Client: Which surface of the target, a DUF984-containing protein from Alphaproteobacteria, does this 64-residue minibinder cover?

Target sequence: MSSEVFDHLPSFAFGDSPELADSLLELVLNGTKTATCGDLHSYEKDGEPLPQPGDQYVILDGKGQAACVIEMVTVDVRQFNEIDEVWAVLEGEGDLSLEFWQEGHREFFERNGVYAPDMKLVCEYFQLVKIFKRDQAKPKPN

Starting binder: QSFYDWAALSSKDKRIVEDFGIILKYDPNEKKIKRLIEILLKSPSKDLQIVGKKALEDYIKKHQ

This is the structural model for those sequences.
């Protein structure tokens, strides 16, 4: 009896724009992105519990449509300045470099008003469990 | 024939080893795994280099 379990799961889109949501989702669907992070203070401010290993989420595309289900495997807290090359590869963004990760995430957190070099991040490694849409998020042929 | 010293690793390096172990177990993306092995082999930490060497040996054995 799991056919409706996905209808009850919490959902979110990556990033802060439809375009970013679509590009990050594409990375998840092709296996490049297997991690994400968020501002710990935002969880505390809103009284939201942190994700736990085994928690499942529906990932939305930039139009708000359900695209896949992920499951959290590890969740821990790291400071922004503690993120290393291995984590940057796990997040799978850009050229996979730490420098790309740092620049992009600093800009993201600055425009959201929360950036500090020692800000605490909820760091989440996840697995792709199910894909709902076949073609919408697929990269263009090479 | 070397083995790495878990107790001598910094907290950051311990986390890297744990993350890498989980990824090897759960992540089927070979391009990502190769990149991670490269990072470990180039690490200034000799203990992380040992982890990377073992992972490289296992990778080669698995793929002939």
């Amino acid at each position: 009896m799991s056919s409706e379990v996905f209808d009850h799961l919490p959902s979110f889109a990556f990033g802060d724009s439809p375009e970013l949501a679509d590009s990050l989702l594409e990375l998840v669907l092709n296996g490049t992105k297997t991690a994400t992070c968020g501002d710990l203070h935002s969880y505390e401010k809103d009284g939201e519990p942190l994700p736990q290993p085994g928690d499942q989420y529906v990932i939305l595309d930039g139009k708000g449509q359900a695209a896949c289900v992920i499951e959290m495997v590890t969740v821990d807290v790291r400071q922004f300045n503690e993120i290393d090359e291995v984590w940057a590869v796990l997040e799978g963004e850009g050229d996979l470099s730490l420098e790309f990760w740092q620049e992009g995430h600093r800009e993201f957190f600055e425009r959201n008003g929360v950036y500090a070099p020692d800000m605490k991040l909820v760091c989440e490694y996840f697995q792709l469990v199910k894909i709902f849409k076949r073609d919408q998020a697929k990269p263009k042929p090479n | 024939q070397s083995f790495y010293d878990w107790a001598a690793l910094s907290s950051k390096d311990k986390r890297i080893v744990e993350d890498f172990g989980i990824i090897l177990k759960y992540d089927p993306n070979e391009k990502k795994i190769k990149r991670l092995i490269e990072i470990l082999l180039k690490s200034p930490s000799k203990d992380l280099q040992i982890v990377g060497k073992k992972a490289l040996e296992d990778y080669i054995k698995k793929h002939q």

Consultant: It covers a hydrophobic helical patch, Val86, Val89 and Leu90, together with loop residues Thr32 and Thr34 and strands bearing Val73, Thr74, Arg78, Tyr125 and Gln127. The binder meets these with its first two helices and the loop between them. All structures and effects here are computed rather than measured, with each outcome drawn from a comparison of predicted interfaces.

Client: What does K12S+R15K+I16F do to the starting binder?

Consultant: It is predicted to be damaging. In the first helix, Arg15 originally lies against target Arg78 and Ile16 against target Asp84 and Val86, while Lys12 has no steady partner. The variant cannot be placed reliably, so no single substitution can be blamed.

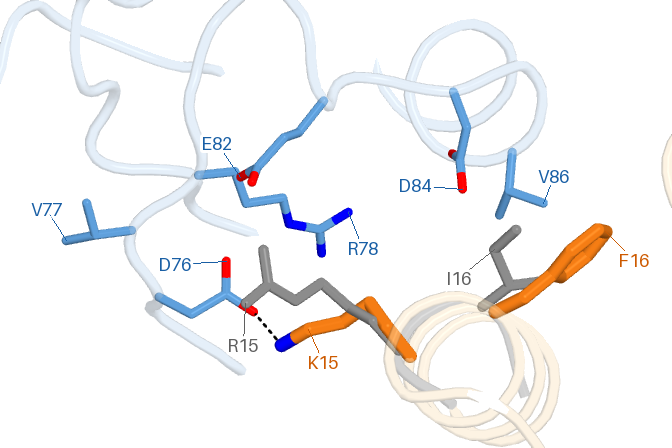
R15K and I16F near target Arg78, Asp84 and Val86, with old side chains gray, new ones orange and target residues blue. These views use one predicted model apiece and draw its polar contacts as dashes; only those that persist from model to model count as bonds in the text.

Client: How about R15Q+K32Y+I39R?

Consultant: Computed binding goes down. Besides Arg15, this replaces two second-helix residues: Lys32, which hydrogen-bonds to target Thr32 and Thr34, and Ile39, which rests on target Glu85. Where the new side chains would sit is uncertain.

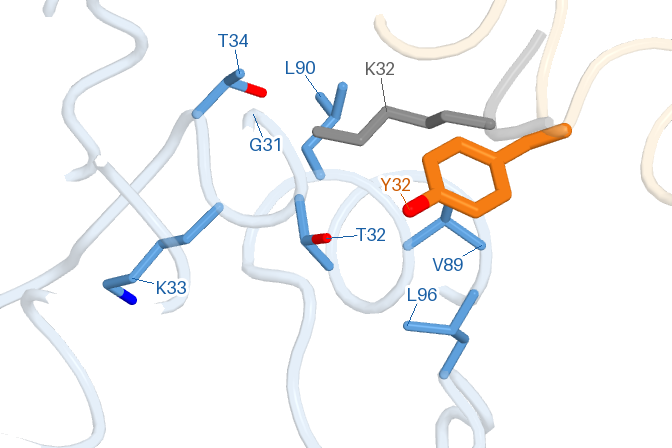
K32Y beside target Thr32, Thr34 and Val89.

Client: And R15E+Y26R+K32I?

Consultant: This is a poorer predicted binder than the start. Isoleucine cannot make Lys32's side-chain hydrogen bonds, and arginine adds charge where Tyr26 meets target Val73 and Gln127. Either might matter, as might reversing the charge at 15, but no dependable arrangement emerges.

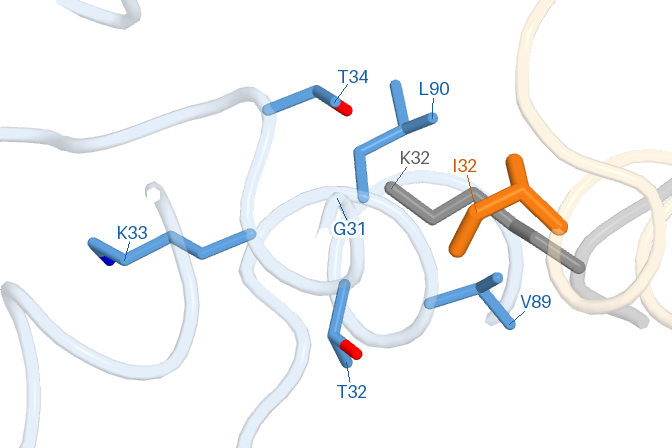
K32I beside target Thr32, Thr34 and Val89.

Client: What happens with I23M+D27N+L36F?

Consultant: Computed binding goes up, making this design the current lead. Met23 keeps isoleucine's contact with target Leu90, and the larger Phe36 reaches that leucine as well as target Val86 and Val89. In the binder's loop, Asp27 only grazes the target, whereas Asn27 lies against its Thr34 and Gln127 and hydrogen-bonds to its Tyr125. Both gains plausibly help, though the three substitutions share the credit.

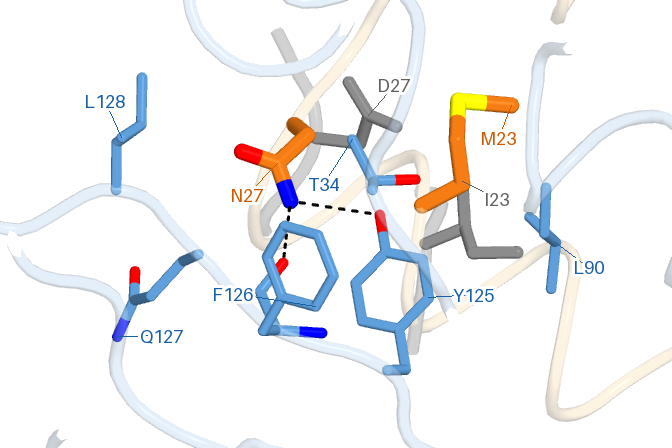
D27N and I23M with target Thr34, Leu90, Tyr125 and Gln127.

Client: From that lead, what about D19E+Y26L+F36L?

Consultant: The predicted effect is negative. Glu19 keeps aspartate's salt bridge to target Arg78 but leaves target Val86, Leu26 trades target Val73 for Gln127, and Leu36 falls short of target Leu90. The binder also loses Ile22's contact with target Thr74 and Asn27's hydrogen bond, so the cost may be spread out.

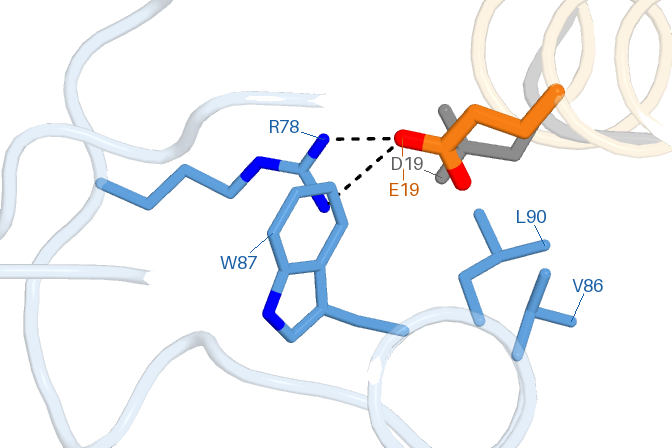
D19E with target Arg78, Val86 and Leu90.

Client: What does R15L do alone?

Consultant: It is predicted to destabilize the complex. Leucine still touches target Arg78 and removes a close pairing of positive charges, which might seem helpful. Binder Lys31 loses contact with target Leu96, but the local contacts do not explain the result.

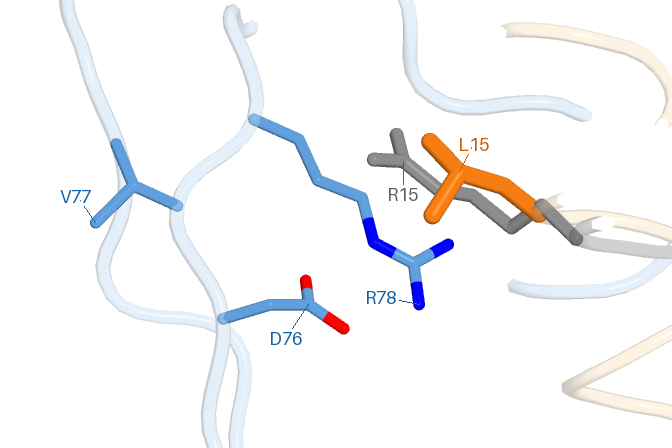
R15L next to target Asp76, Val77 and Arg78.

Client: And N27L?

Consultant: Computed binding drops sharply, and the binder has no well-defined placement. Leucine is close to asparagine in size but cannot hydrogen-bond to target Tyr125, suggesting that this loop position needs a polar group.

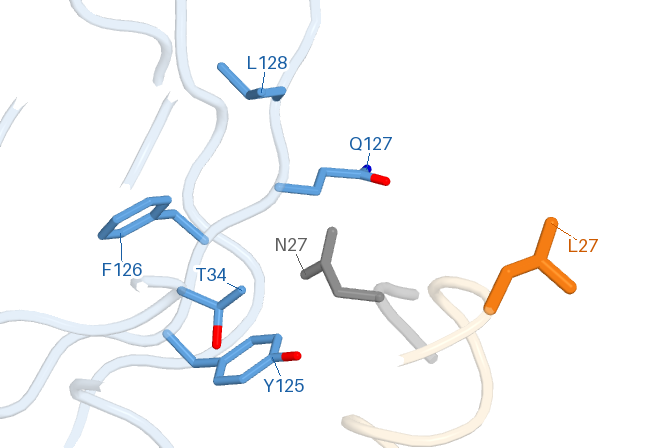
N27L overlaid on the earlier design's pose, near target Thr34, Tyr125 and Gln127.

Client: How does I22L+K32E+I39F fare?

Consultant: It is a poorer predicted binder. In the current lead, Ile22 sits on target Thr74 and Tyr125, Lys32 bonds to the target backbone, and Ile39 touches target Glu85 and Val86. Glutamate cannot donate lysine's hydrogen bonds, but without a trustworthy model of the complex the cause stays open.

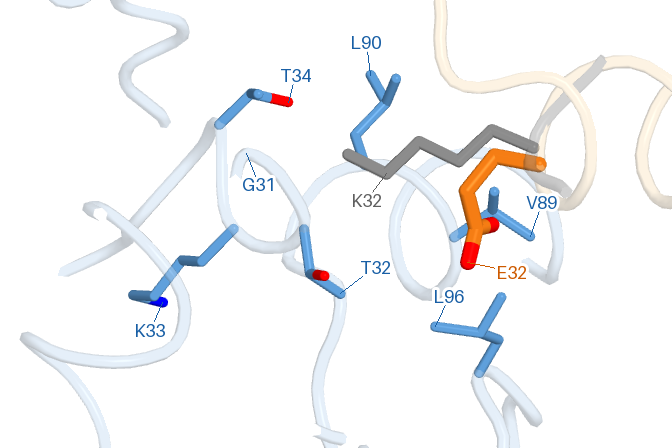
K32E overlaid on the earlier design's pose, near target Thr32, Thr34 and Leu90.

Client: What about N27Q?

Consultant: The predicted effect is negative. Glutamine retains the contacts with target Thr34 and Gln127, but its hydrogen bond goes to the backbone of target Phe126 instead of Tyr125. The amide's reach apparently matters, down to one methylene group.

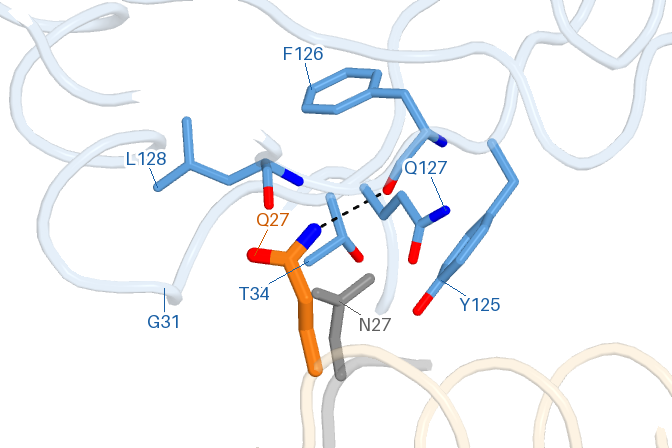
N27Q with target Thr34, Tyr125, Phe126 and Gln127.

Client: And Y26E?

Consultant: That is predicted to be severely damaging. Tyr26 covers target Val73, and a carboxylate is probably ill suited to that nonpolar spot, although the variant's own contacts are too uncertain to read.

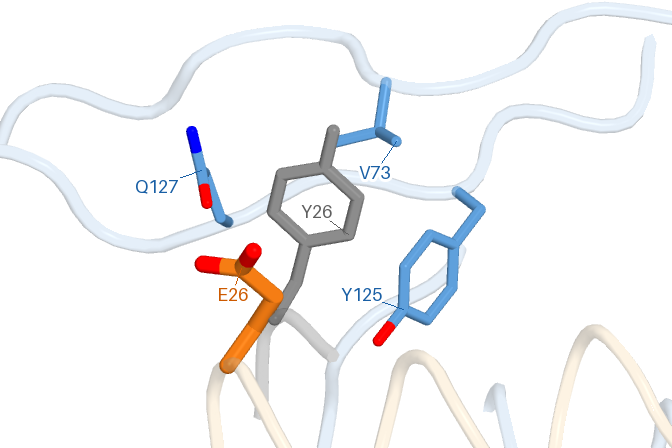
Y26E near target Val73, Tyr125 and Gln127.

Client: What does I16A do?

Consultant: It is predicted to be advantageous and joins the current lead. Alanine touches target Val86 just as isoleucine does, while binder Lys32 and Arg35 lose some packing against target Thr32 and Val89, respectively. Perhaps less bulk lets the first helix settle more comfortably; the contacts alone show no gain.

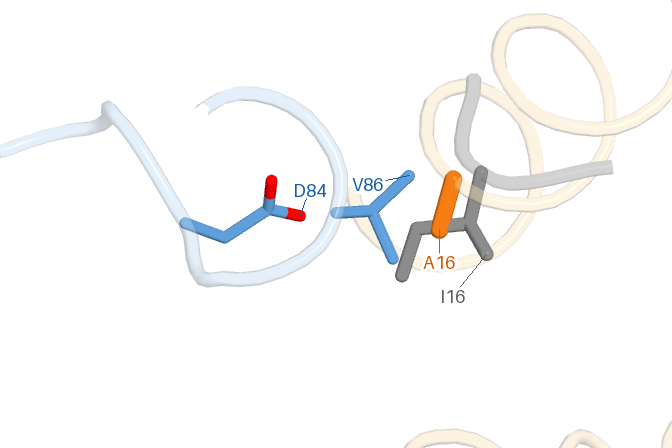
I16A beside target Asp84 and Val86.

Client: With Ala16 in place, what does R15L do?

Consultant: Computed binding goes down steeply. Here Arg15 forms a salt bridge with target Glu82 besides lying against target Arg78. Leucine keeps only the latter contact, which may explain why the penalty is larger than before.

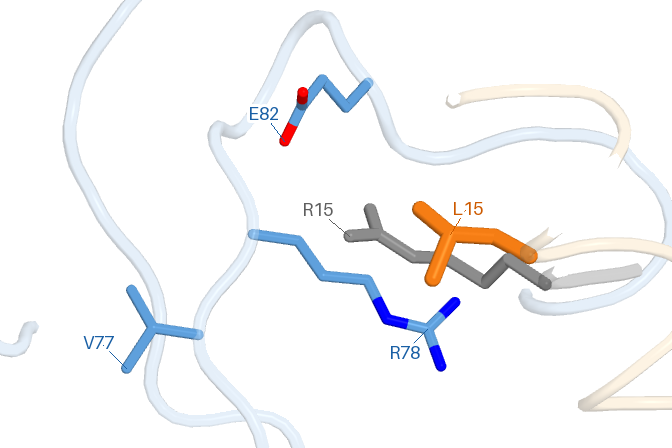
R15L with target Val77, Arg78 and Glu82.

Client: How about I22Q?

Consultant: This is a much poorer predicted binder. Glutamine stays against target Thr74 and Tyr125 and adds a hydrogen bond to the threonine, while binder Tyr26 and Arg35 also gain contacts. Those gains do not account for the outcome; possibly, burying an amide in place of isoleucine costs more than the bond repays.

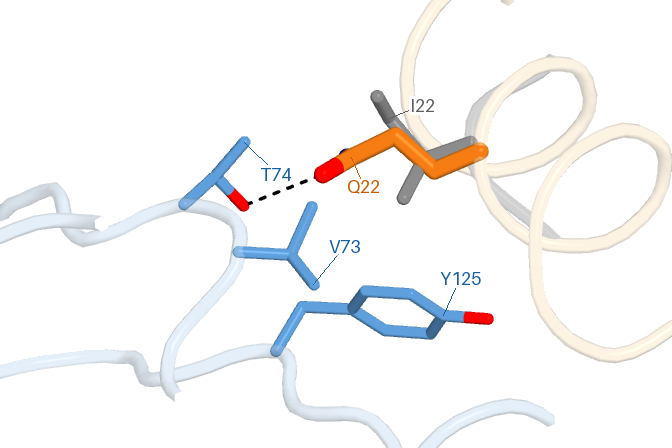
I22Q against target Val73, Thr74 and Tyr125.

Client: And F20I?

Consultant: It is predicted to stabilize the complex greatly, and the current lead takes it on. Phe20 hardly reaches target Val86, whereas Ile20 nestles against it, and binder Asp19 gives up its own contact there. The compact, branched side chain seems to fit this patch better than the ring.

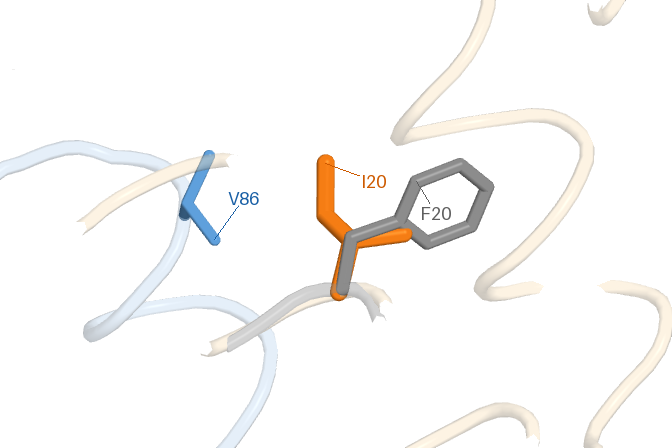
F20I beside target Val86.

Client: What comes of R15Y+D19N+N27E?

Consultant: The predicted effect is strongly negative, with no credible binding position. The design removes the charge behind Asp19's salt bridge to target Arg78, replaces Arg15 beside it, and puts an acid where Asn27 bonds to target Tyr125. Their shares cannot be separated.

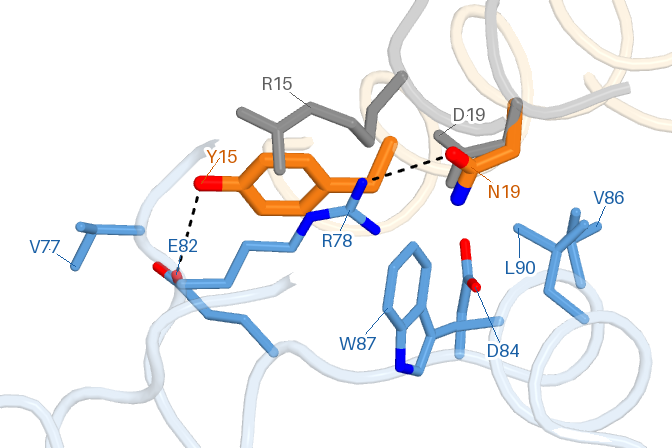
D19N and R15Y near target Arg78, Glu82 and Asp84.

Client: What about F36N?

Consultant: Computed binding falls a long way. Asparagine still meets target Val86 and Val89 but misses Leu90. Binder Lys32 picks up that leucine, while Arg35 loses its salt bridge to target Glu85. A small polar side chain is presumably poor cover for this hydrophobic patch.

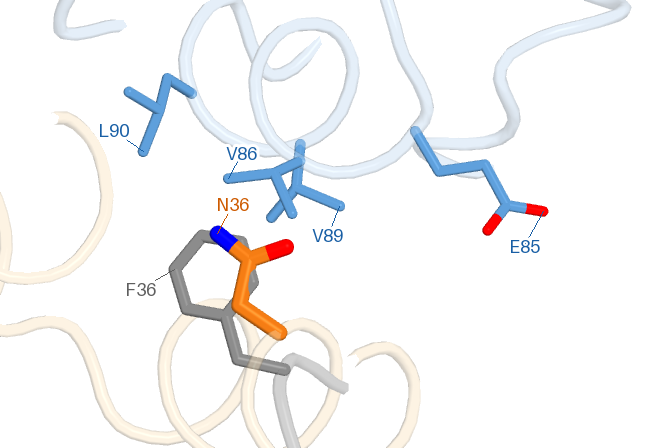
F36N with target Glu85, Val86, Val89 and Leu90.

Client: And I20M+Y26L+K32Y?

Consultant: Together they are predicted to be highly damaging. Met20 keeps target Val86, Leu26 touches target Gln127 as well as Val73, and Tyr32 retains the backbone hydrogen bond to target Thr32 but not Val89. Binder Asn27 also abandons target Thr34 and its bond to Tyr125, bonding to the target's Gly31 backbone instead. That indirect shift may contribute.

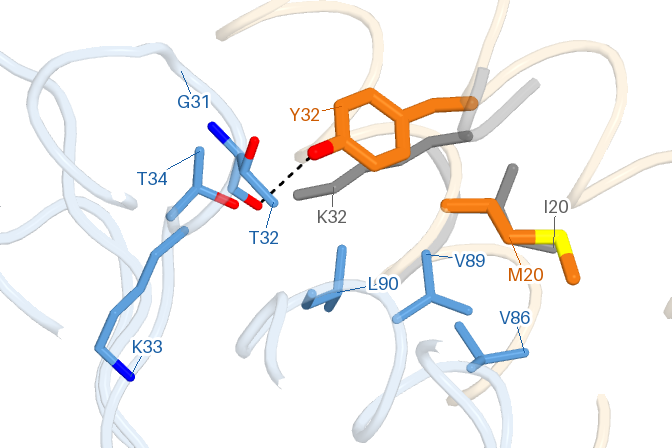
K32Y and I20M with target Thr32, Val86 and Val89.

Client: How does I20V+Y26W+R35G do?

Consultant: It is a far poorer predicted binder, and its placement is unresolved. It shrinks the side chain on target Val86, enlarges the one on target Val73, and removes Arg35's links to target Glu85 and the Asp95 backbone. Glycine may also weaken the second helix, but no substitution is isolated.

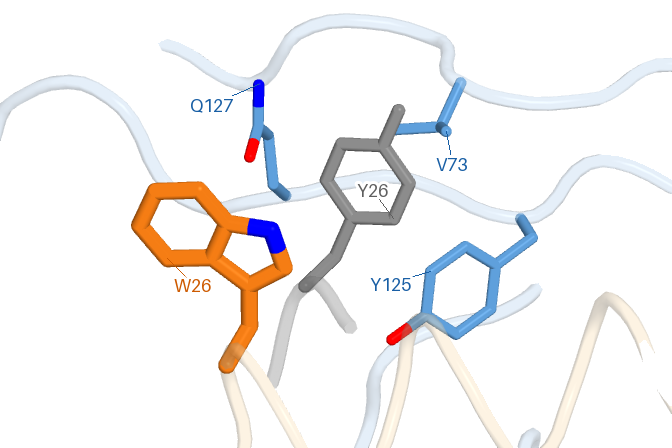
Y26W near target Val73, Tyr125 and Gln127.

Client: What does D19Y do?

Consultant: It is predicted to destabilize the complex substantially. Tyrosine keeps contact with target Trp87 and Leu90 and hydrogen-bonds to target Thr74 and Arg78, but the salt bridge is gone. Binder Ile20, Ile22 and Asn27 each lose some packing, suggesting that the ring also displaces its neighbors.

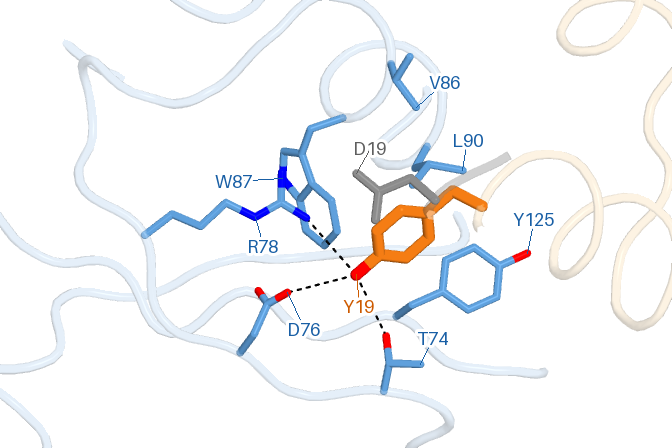
D19Y among target Thr74, Arg78, Trp87, Leu90 and Tyr125.

Client: Which design comes out best overall?

Consultant: The one carrying I16A+F20I+I23M+D27N+L36F, a far better predicted binder than the start, with a confidently modelled interface.

Its sequence is: QSFYDWAALSSKDKRAVEDIGIMLKYNPNEKKIKRFIEILLKSPSKDLQIVGKKALEDYIKKHQ

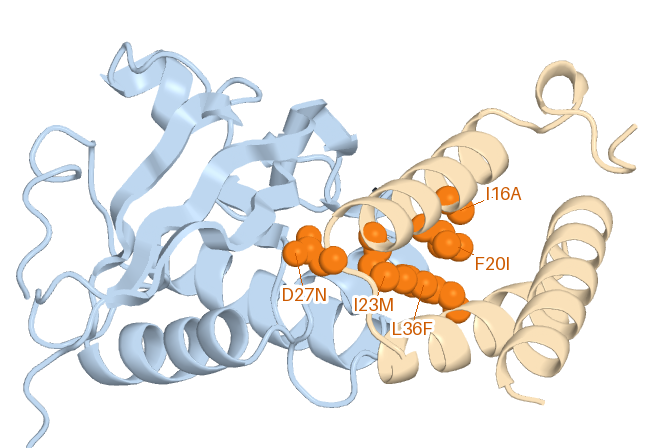
The final complex, with the target pale blue, the binder pale orange and side chains that differ from the start as orange spheres.

Client: So what does this target want from a binder?

Consultant: The predictions favor well-fitted hydrophobic cover for target Val86, Val89 and Leu90: a small residue at binder position 16, isoleucine at 20 and phenylalanine at 36. Met23 sits there too, though its separate contribution is unknown. Over the target's strands, they favor Ile22 on target Thr74 and Tyr125, and Tyr26 on target Val73.

Around that core, they favor specific polar partners: Asp19 for target Arg78, Asn27 for target Tyr125, and arginine at 15 despite the nearby like charge. Binder Lys32 bonds to the target backbone and Arg35 pairs with target Glu85, but neither is varied alone.

The predictions argue against an amide at 22 or 36, an acid at 26, a bulky ring at 19, leucine at 15, and a longer or nonpolar side chain at 27. An added hydrogen bond is no assurance of better computed binding when it costs a hydrophobic side chain or a salt bridge.